# Minibinder design review: oxidoreductase YdhF

The target was the oxidoreductase YdhF from the Terrabacteria group.

Target sequence: MRNIGSSSLMASEIVLGCMRIADMSVSELSRYVDEAIEAGITMFDHADIYGKGRCEELFGEVLASRPHLRERIHIQSKCSIRDGYYDLSKEHILASVDGILKRLQTDYLDMLLLHRPDTLMEPEEVAEAFDSLHASGKVRHFGVSNFNSMQIELLQAYIKQPIIANQMQFSMMHANLVTSGIQANTLFDGAADRDGHILEYCRLKNITIQAWSPFQYGFFEGVFIDNEV

Starting binder: SLKKYIELLIKALDEVSEPVVVVADDDDGDDDDDGGSSTVYTYSLDEIKIIKSFLKKLKKNKDKDPNFTFVLTPEELKAYRAYLNS

A model of the two together, with the target as the first chain:
Amino acid sequence: MRNIGSSSLMASEIVLGCMRIADMSVSELSRYVDEAIEAGITMFDHADIYGKGRCEELFGEVLASRPHLRERIHIQSKCSIRDGYYDLSKEHILASVDGILKRLQTDYLDMLLLHRPDTLMEPEEVAEAFDSLHASGKVRHFGVSNFNSMQIELLQAYIKQPIIANQMQFSMMHANLVTSGIQANTLFDGAADRDGHILEYCRLKNITIQAWSPFQYGFFEGVFIDNEV
Amino acid sequence: SLKKYIELLIKALDEVSEPVVVVADDDDGDDDDDGGSSTVYTYSLDEIKIIKSFLKKLKKNKDKDPNFTFVLTPEELKAYRAYLNS
Repeated sequence: MRNIGSSSLMASEIVLGCMRIADMSVSELSRYVDEAIEAGITMFDHADIYGKGRCEELFGEVLASRPHLRERIHIQSKCSIRDGYYDLSKEHILASVDGILKRLQTDYLDMLLLHRPDTLMEPEEVAEAFDSLHASGKVRHFGVSNFNSMQIELLQAYIKQPIIANQMQFSMMHANLVTSGIQANTLFDGAADRDGHILEYCRLKNITIQAWSPFQYGFFEGVFIDNEV
Repeated sequence: SLKKYIELLIKALDEVSEPVVVVADDDDGDDDDDGGSSTVYTYSLDEIKIIKSFLKKLKKNKDKDPNFTFVLTPEELKAYRAYLNS
């Protein structure tokens, strides 16, 4: 258990991603939730686009079938991805959260993440949406995903709520989160600044990095299977 | 615990002696075909050493900084649970 960023949100340091659950039955998913809780996981990660909404609907069926489960767990979800573009307008953020809450069959999110940055976002619109969502109790905490350092800095200058997390890919192919600092002032490809040194930025601002797909599920299978041959 | 998961990752990386082919998922996650959207990549051993060194430091300093958490797939959860029970 750890405080997420600068917040009072105390959650597990390991999160269960709910992206590839759409083909499970309600009973299969209910069992995976129990397996996660048994492993010490309290936080479940969703997004409005996962399975075109079916992943959140299925998880909502589990919550509806288990009336005390919601209080035992934390739920985060994401919005901003539309067909062919990113939309951080106030109207879209508010509509997306209403859809998320309806699909999950819950009155609130523990955290909302902006799923991908829009370089031309209107940060005042995001601020108005966050104020509305926080005041209504629909969203308790706020974060971002795939944002670089200056994108967070720009957004934070307009919103009242702290950005407490940035969800980032960190894997063997996407190690730039780490290599850009270790290889600083060299000509190695890993020294390229792709994220504004987001690791150092998040350390300075007390923002939790949520690393997804650190070694991809195929990595474990490939390594262990090959070693047996 | 986070420490146990980091141990699992380091252990898997310690067994790598040659470039590894992996399947990577996009976090955008819009899977229309039920088959998933995956990209196959190959790592250099130098990159694996950098990642492993970072994970060892993260394990040592887990309570201070960087403030790092991990999002697991159901398949990664299965591997993690198996490690906890070993």

Every structure and binding effect described here was computed, not measured.

## Step 1: I50H + T69S

Binder I50, in helix 2, touched target T179, while T69, in strand 3, lay against target E13 and T208. Against the parent, here the starting binder, the pair likely tied on predicted binding and was dropped. H50 added target V178 and I182. S69 traded target T208 for Q210 but kept its backbone pairing, which may explain the tolerance.

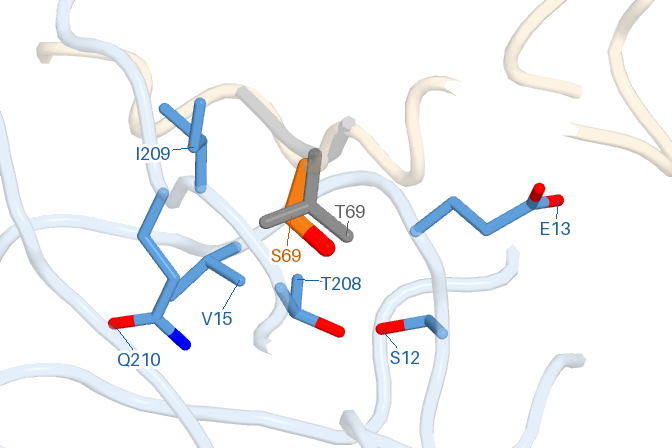
T69S beside target E13, T208 and Q210, with the old side chain gray, the new one orange and target residues blue. In every panel, a dashed line is a polar contact in that particular model; the text counts only contacts that most of the models share.

## Step 2: A24Q + D34E

A24, in binder strand 1, rested on target Q216; loop residue D34 had no lasting contact. The mutations appeared inconsequential for modelled binding and were not kept. Q24 hydrogen-bonded to target Q169 and H174, a gain perhaps offset by binder D25 losing its salt bridge to target R20.

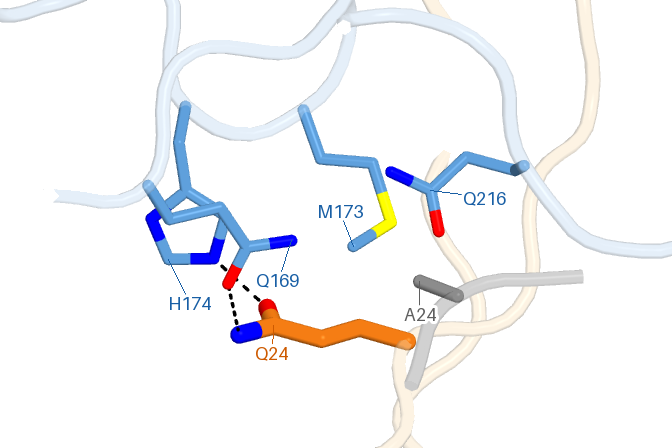
A24Q with target Q169, H174 and Q216.

## Step 3: D34H + L77G

Binder D34 had no steady partner, whereas L77, in helix 3, sat against target L16 and A36. Swapping in both was predicted to leave an equally good binder, so the parent stayed. G77 only grazed L16. New contacts nearby, including a salt bridge from binder E75 to target R20, may have compensated.

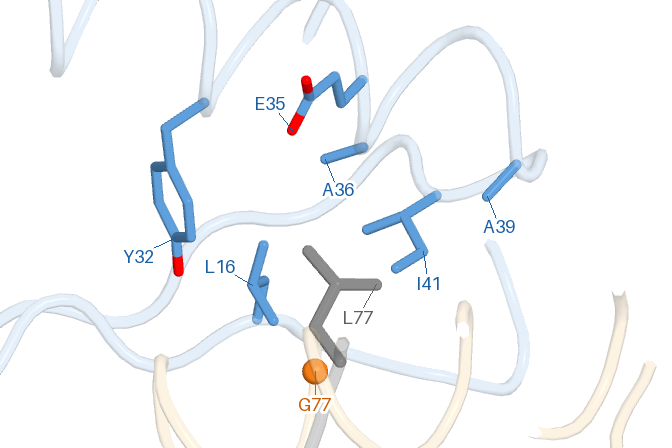
L77G facing target L16, Y32 and A36.

## Step 4: V22I + P66D

Binder V22, in strand 1, touched target M173, and loop residue P66 touched target L199 and R203. The pair likely tied with the parent on computed binding and was dropped. I22 merely brushed target Q216, and the D66 backbone hydrogen-bonded to target R2, suggesting that the old contacts were replaceable.

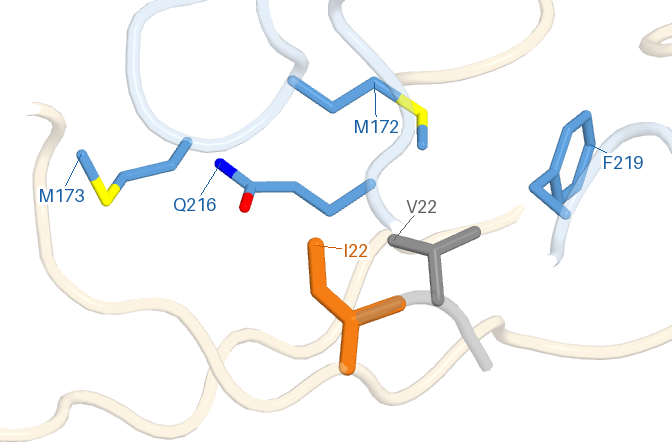
V22I near target M173 and Q216.

## Step 5: L72F + E76Q

L72, in binder strand 3, packed against target I14 and paired with the backbone of V15 and G17. Binder E76, in helix 3, touched target F220. The mutations appeared severely detrimental to predicted binding and were rejected. No reliable pose emerged. A rigid aromatic ring may have crowded the strand pairing, but neither mutation was tested alone.

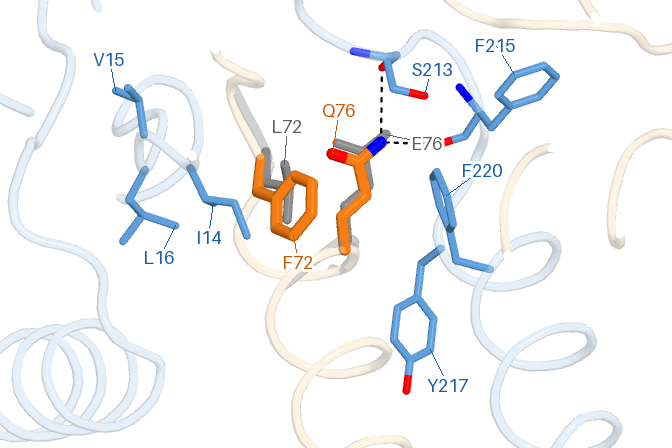
L72F + E76Q with target I14, V15 and F220.

## Step 6: A12E + K62H

Binder A12, in helix 1, touched target F220, and the backbone of K62, in helix 2, hydrogen-bonded to target R2. Swapping in both was predicted to give a stronger binder, which became the parent. E12 spanned target F219 and F220, H62 hydrogen-bonded to target E13, and binder Y43 gained target P214 and F215. Glutamate's longer reach or histidine's hydrogen bond could each have helped.

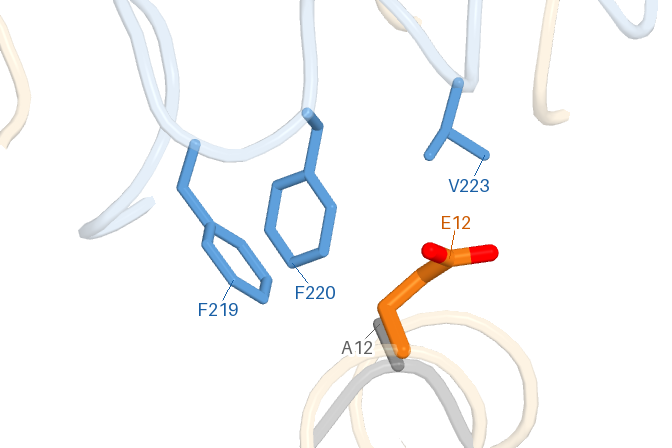
A12E beside target F219 and F220.

## Step 7: V20A + Y41T

Binder V20, in strand 1, had no steady contact; Y41, in strand 2, hydrogen-bonded to target S171 and touched M173. Against the parent, the pair likely tied on predicted binding and was dropped. A20 stayed unengaged and T41 grazed M173. The pose shifted, and new packing on target F170 and M172 possibly balanced the lost hydrogen bonds.

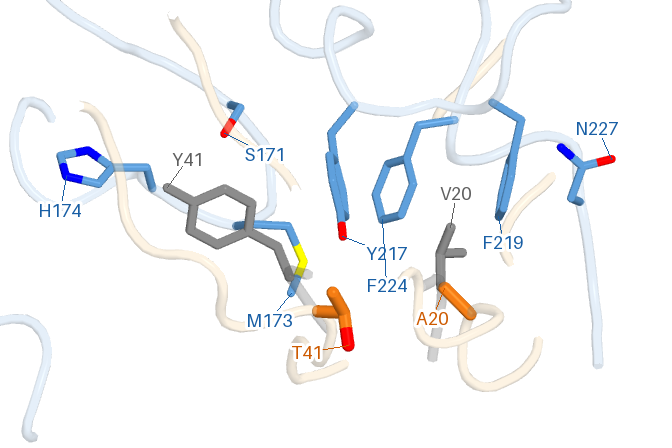
V20A + Y41T with target S171, M173 and F219.

## Step 8: E12D + Y80R

Binder E12 lay across target F219 and F220, while Y80, in helix 3, covered target I14 and A39. The mutations appeared highly detrimental to modelled binding and were rejected. The binder could not be placed with confidence. Aspartate offers less nonpolar surface than glutamate, and arginine brought charge toward a hydrophobic patch, so either could have been responsible.

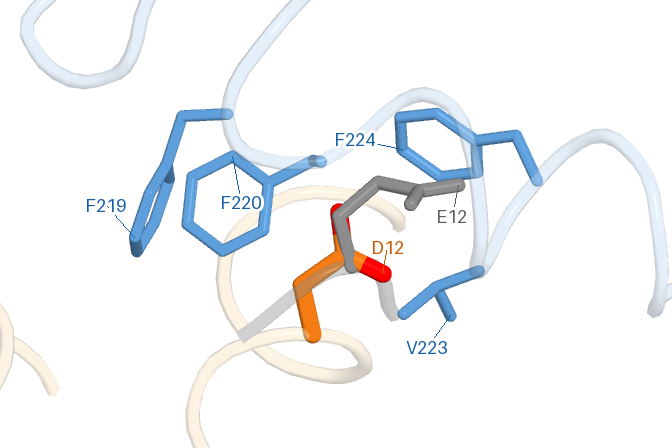
E12D near target F219, F220 and F224.

## Step 9: V71E + E76D

V71, in binder strand 3, nestled among target V15, Q210, A211 and W212; binder E76 hydrogen-bonded to target S213 and touched Q216. Swapping in both was predicted to leave a weaker binder, so the parent stayed. E71 hydrogen-bonded to target Q167 but came close to the acidic D45. D76 touched target F220 and lost the S213 bond. Charge repulsion was a plausible cause, though the shorter D76 may have contributed.

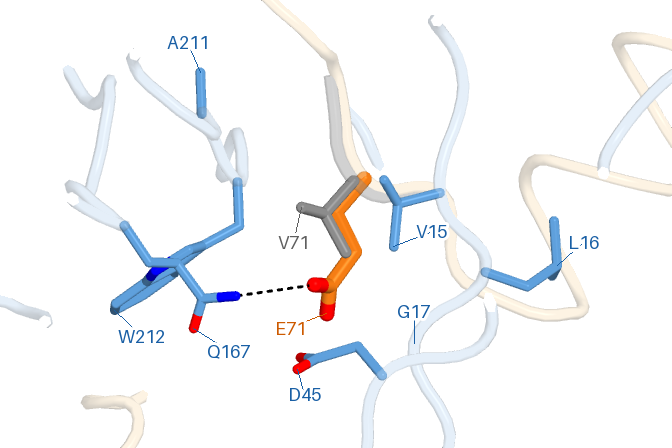
V71E among target V15, D45, Q167 and W212.

## Step 10: T69S + L72I

In binder strand 3, T69 touched target E13 and T208, and L72 touched target I14. The pair likely won on predicted binding and was carried forward. S69 again traded target T208 for Q210, I72 kept leucine's contacts, and binder D26 gained a salt bridge to target R116. Isoleucine's preference for strands may have helped, since T69S had featured in a tie in step 1, but that involved another parent and partner mutation.

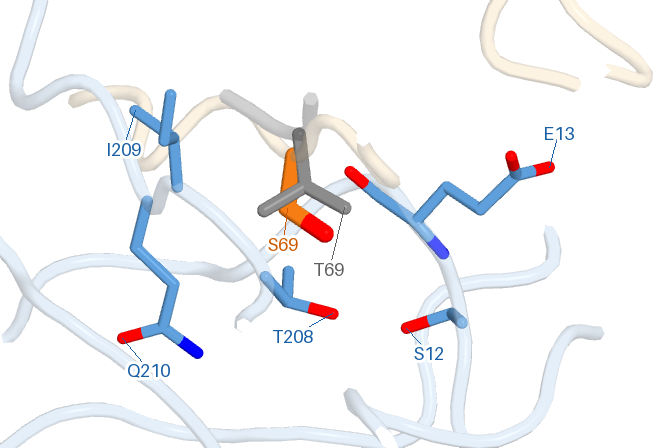
T69S with target E13, T208 and Q210.

## Step 11: L2A + E47H

Binder L2, in helix 1, touched target E13, and E47, in helix 2, touched target H174. The mutations appeared inconsequential for computed binding and were dropped. In a shifted pose, H47 hydrogen-bonded to the backbone of target M172. A2 still reached E13, suggesting that leucine's bulk was unnecessary.

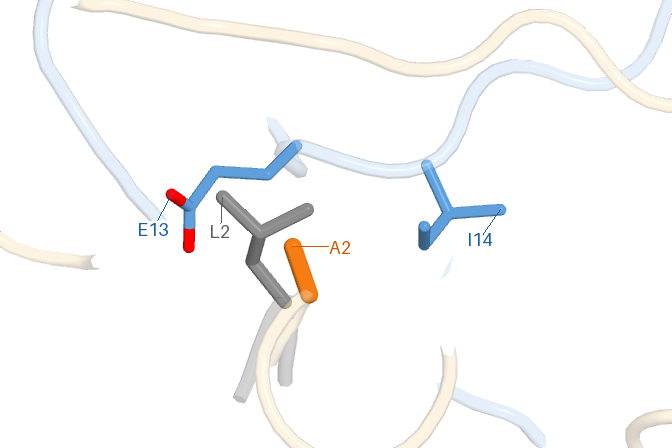
L2A beside target E13 and I14.

## Step 12: D33L + S38P

Binder loop residue D33 grazed target K52, and S38, in strand 2, brushed target R20. Swapping in both was predicted to leave an equally good binder, and the parent stayed. Neither new residue held a target contact; such faint interactions had probably contributed little.

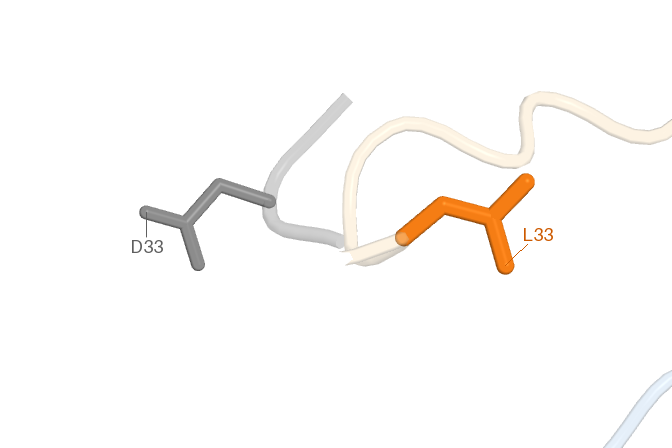
D33L, with the old binder overlaid on the new pose and no target residue near enough to draw.

## Step 13: Y41F + P74M

Binder Y41 touched target H174, while P74, in helix 3, rested on target M24 and Y32. The pair likely tied with the parent on modelled binding and was dropped. F41 lost contact, and M74 lay against target L16, I21 and Y32, apparently an even exchange of hydrophobic packing.

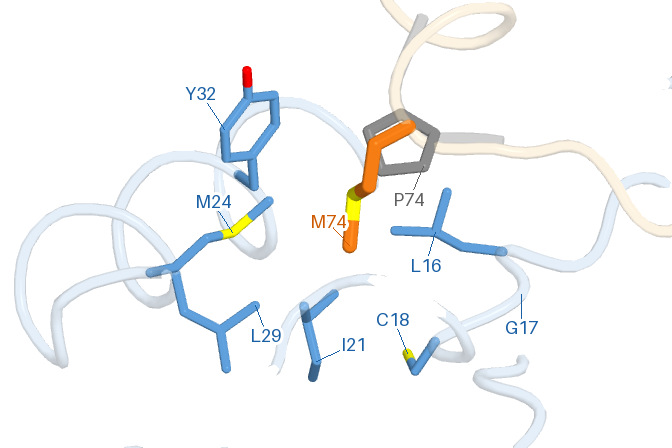
P74M among target L16, I21, M24 and Y32.

## Step 14: S38E + Y41R

In binder strand 2, S38 skimmed target R20 and Y41 leaned on target H174. The mutations appeared inconsequential for predicted binding and were not kept. E38 formed no steady salt bridge with R20, and R41 touched target M173. Both positions seemed peripheral enough to accept charge.

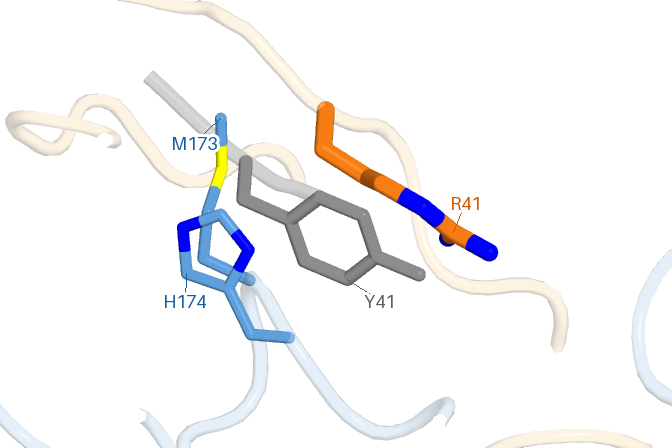
Y41R beside target M173 and H174.

## Step 15: D34E + Y43N

Binder D34 lacked a stable partner; Y43, in strand 2, touched target H174 and F215 and hydrogen-bonded to the P214 backbone. Swapping in both was predicted to give an equally good binder, so the parent stayed. N43 bonded to the backbone of target M172 and touched M173, perhaps replacing one polar anchor with another.

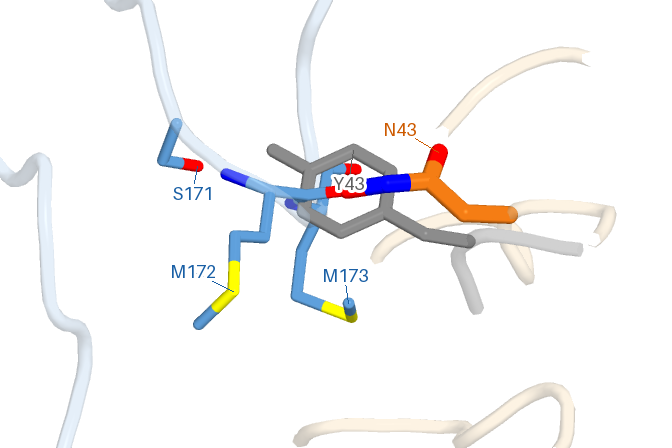
Y43N near target S171, M172 and M173, with the old binder overlaid on the new pose.

## Step 16: D34R + E76M

Binder D34 was unengaged, while E76 hydrogen-bonded to target S213 and touched F220. Against the parent, the pair likely tied on computed binding and was dropped. R34 found no partner. M76 lost the hydrogen bond but packed against target Q216 and F220, suggesting that an acid was not essential here.

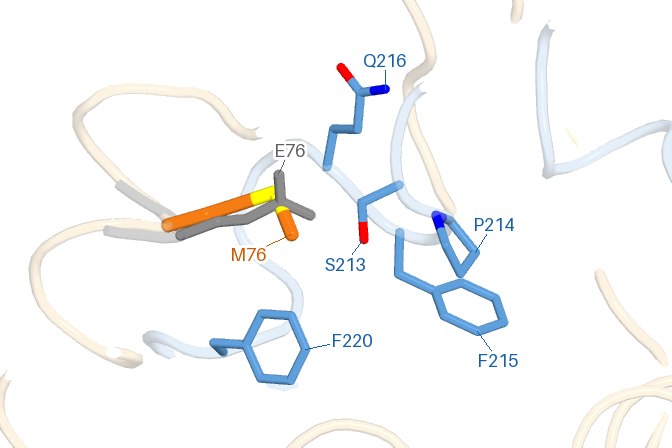
E76M with target S213, Q216 and F220.

## Step 17: L58I + N67Q

Binder L58, in helix 2, had no steady contact. Loop residue N67 hydrogen-bonded to target R2 and the N3 backbone, touched T208 and paired with I209. The mutations appeared beneficial to predicted binding and were carried forward. I58 stayed off the target. Q67 kept the pairing, packed against target R203 and I209, and hydrogen-bonded to the L199 backbone. The longer amide may have fitted better, though I58 could have acted through the binder's fold.

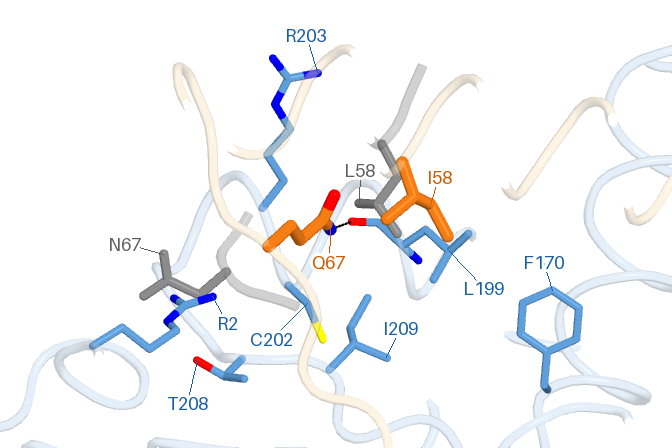
L58I + N67Q with target R2, L199, R203 and I209.

## Step 18: V22A + A79M

Binder V22 now rested on target F215, and A79, in helix 3, on target F220. Swapping in both was predicted to leave an equally good binder, and the parent stayed. A22 only grazed target P214, F215 and G218. M79 still touched just F220, so its extra bulk apparently added little.

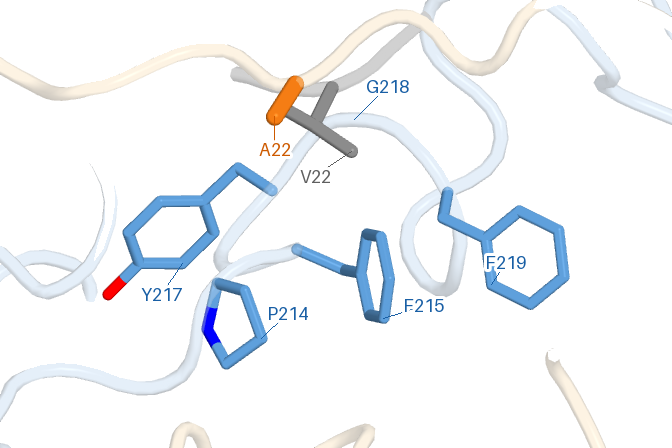
V22A near target P214, F215 and G218.

## Combined mutations: A12E + L58I + K62H + N67Q + T69S + L72I

The best design came from step 17 and included the mutations from steps 6 and 10. It was predicted to bind far better than the starting binder, with a confidently modelled interface.

Final binder: SLKKYIELLIKELDEVSEPVVVVADDDDGDDDDDGGSSTVYTYSLDEIKIIKSFLKKIKKNHDKDPQFSFVITPEELKAYRAYLNS

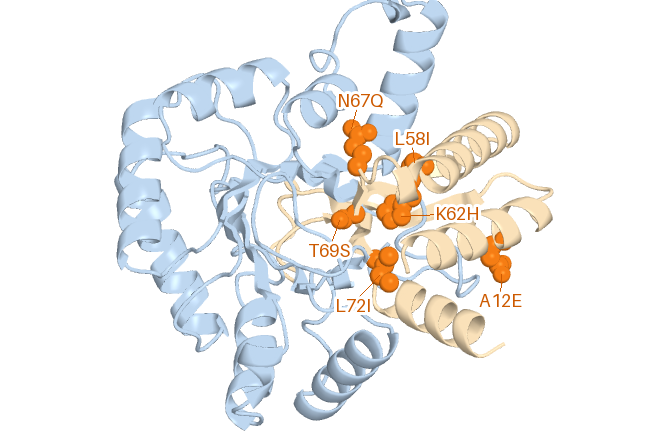
The final complex, with the target pale blue, the binder pale orange and the mutated side chains as orange spheres.

## What the predictions favored

The predictions favored a binder whose residues 67–72 paired with the target backbone along E13–G17 and I209–S213. The preferred side chains were glutamine at 67, serine at 69, and the branched, nonpolar valine and isoleucine at 71 and 72. Around this strand, binder E12 covered target F219 and F220, H62 hydrogen-bonded to target E13, and the aromatic Y80 covered target I14 and A39. Because mutations came in pairs, these individual preferences remained inferences.

Binder positions 22, 34, 38 and 41 accepted varied replacements without predicted gain. The changes to avoid were an acid at binder 71 near target D45, an aromatic ring at binder 72, a shorter acid at 12 and arginine at 80. Glutamine and aspartate at binder 76 also appeared only in losing pairs, leaving glutamate or methionine as the safer predicted choices.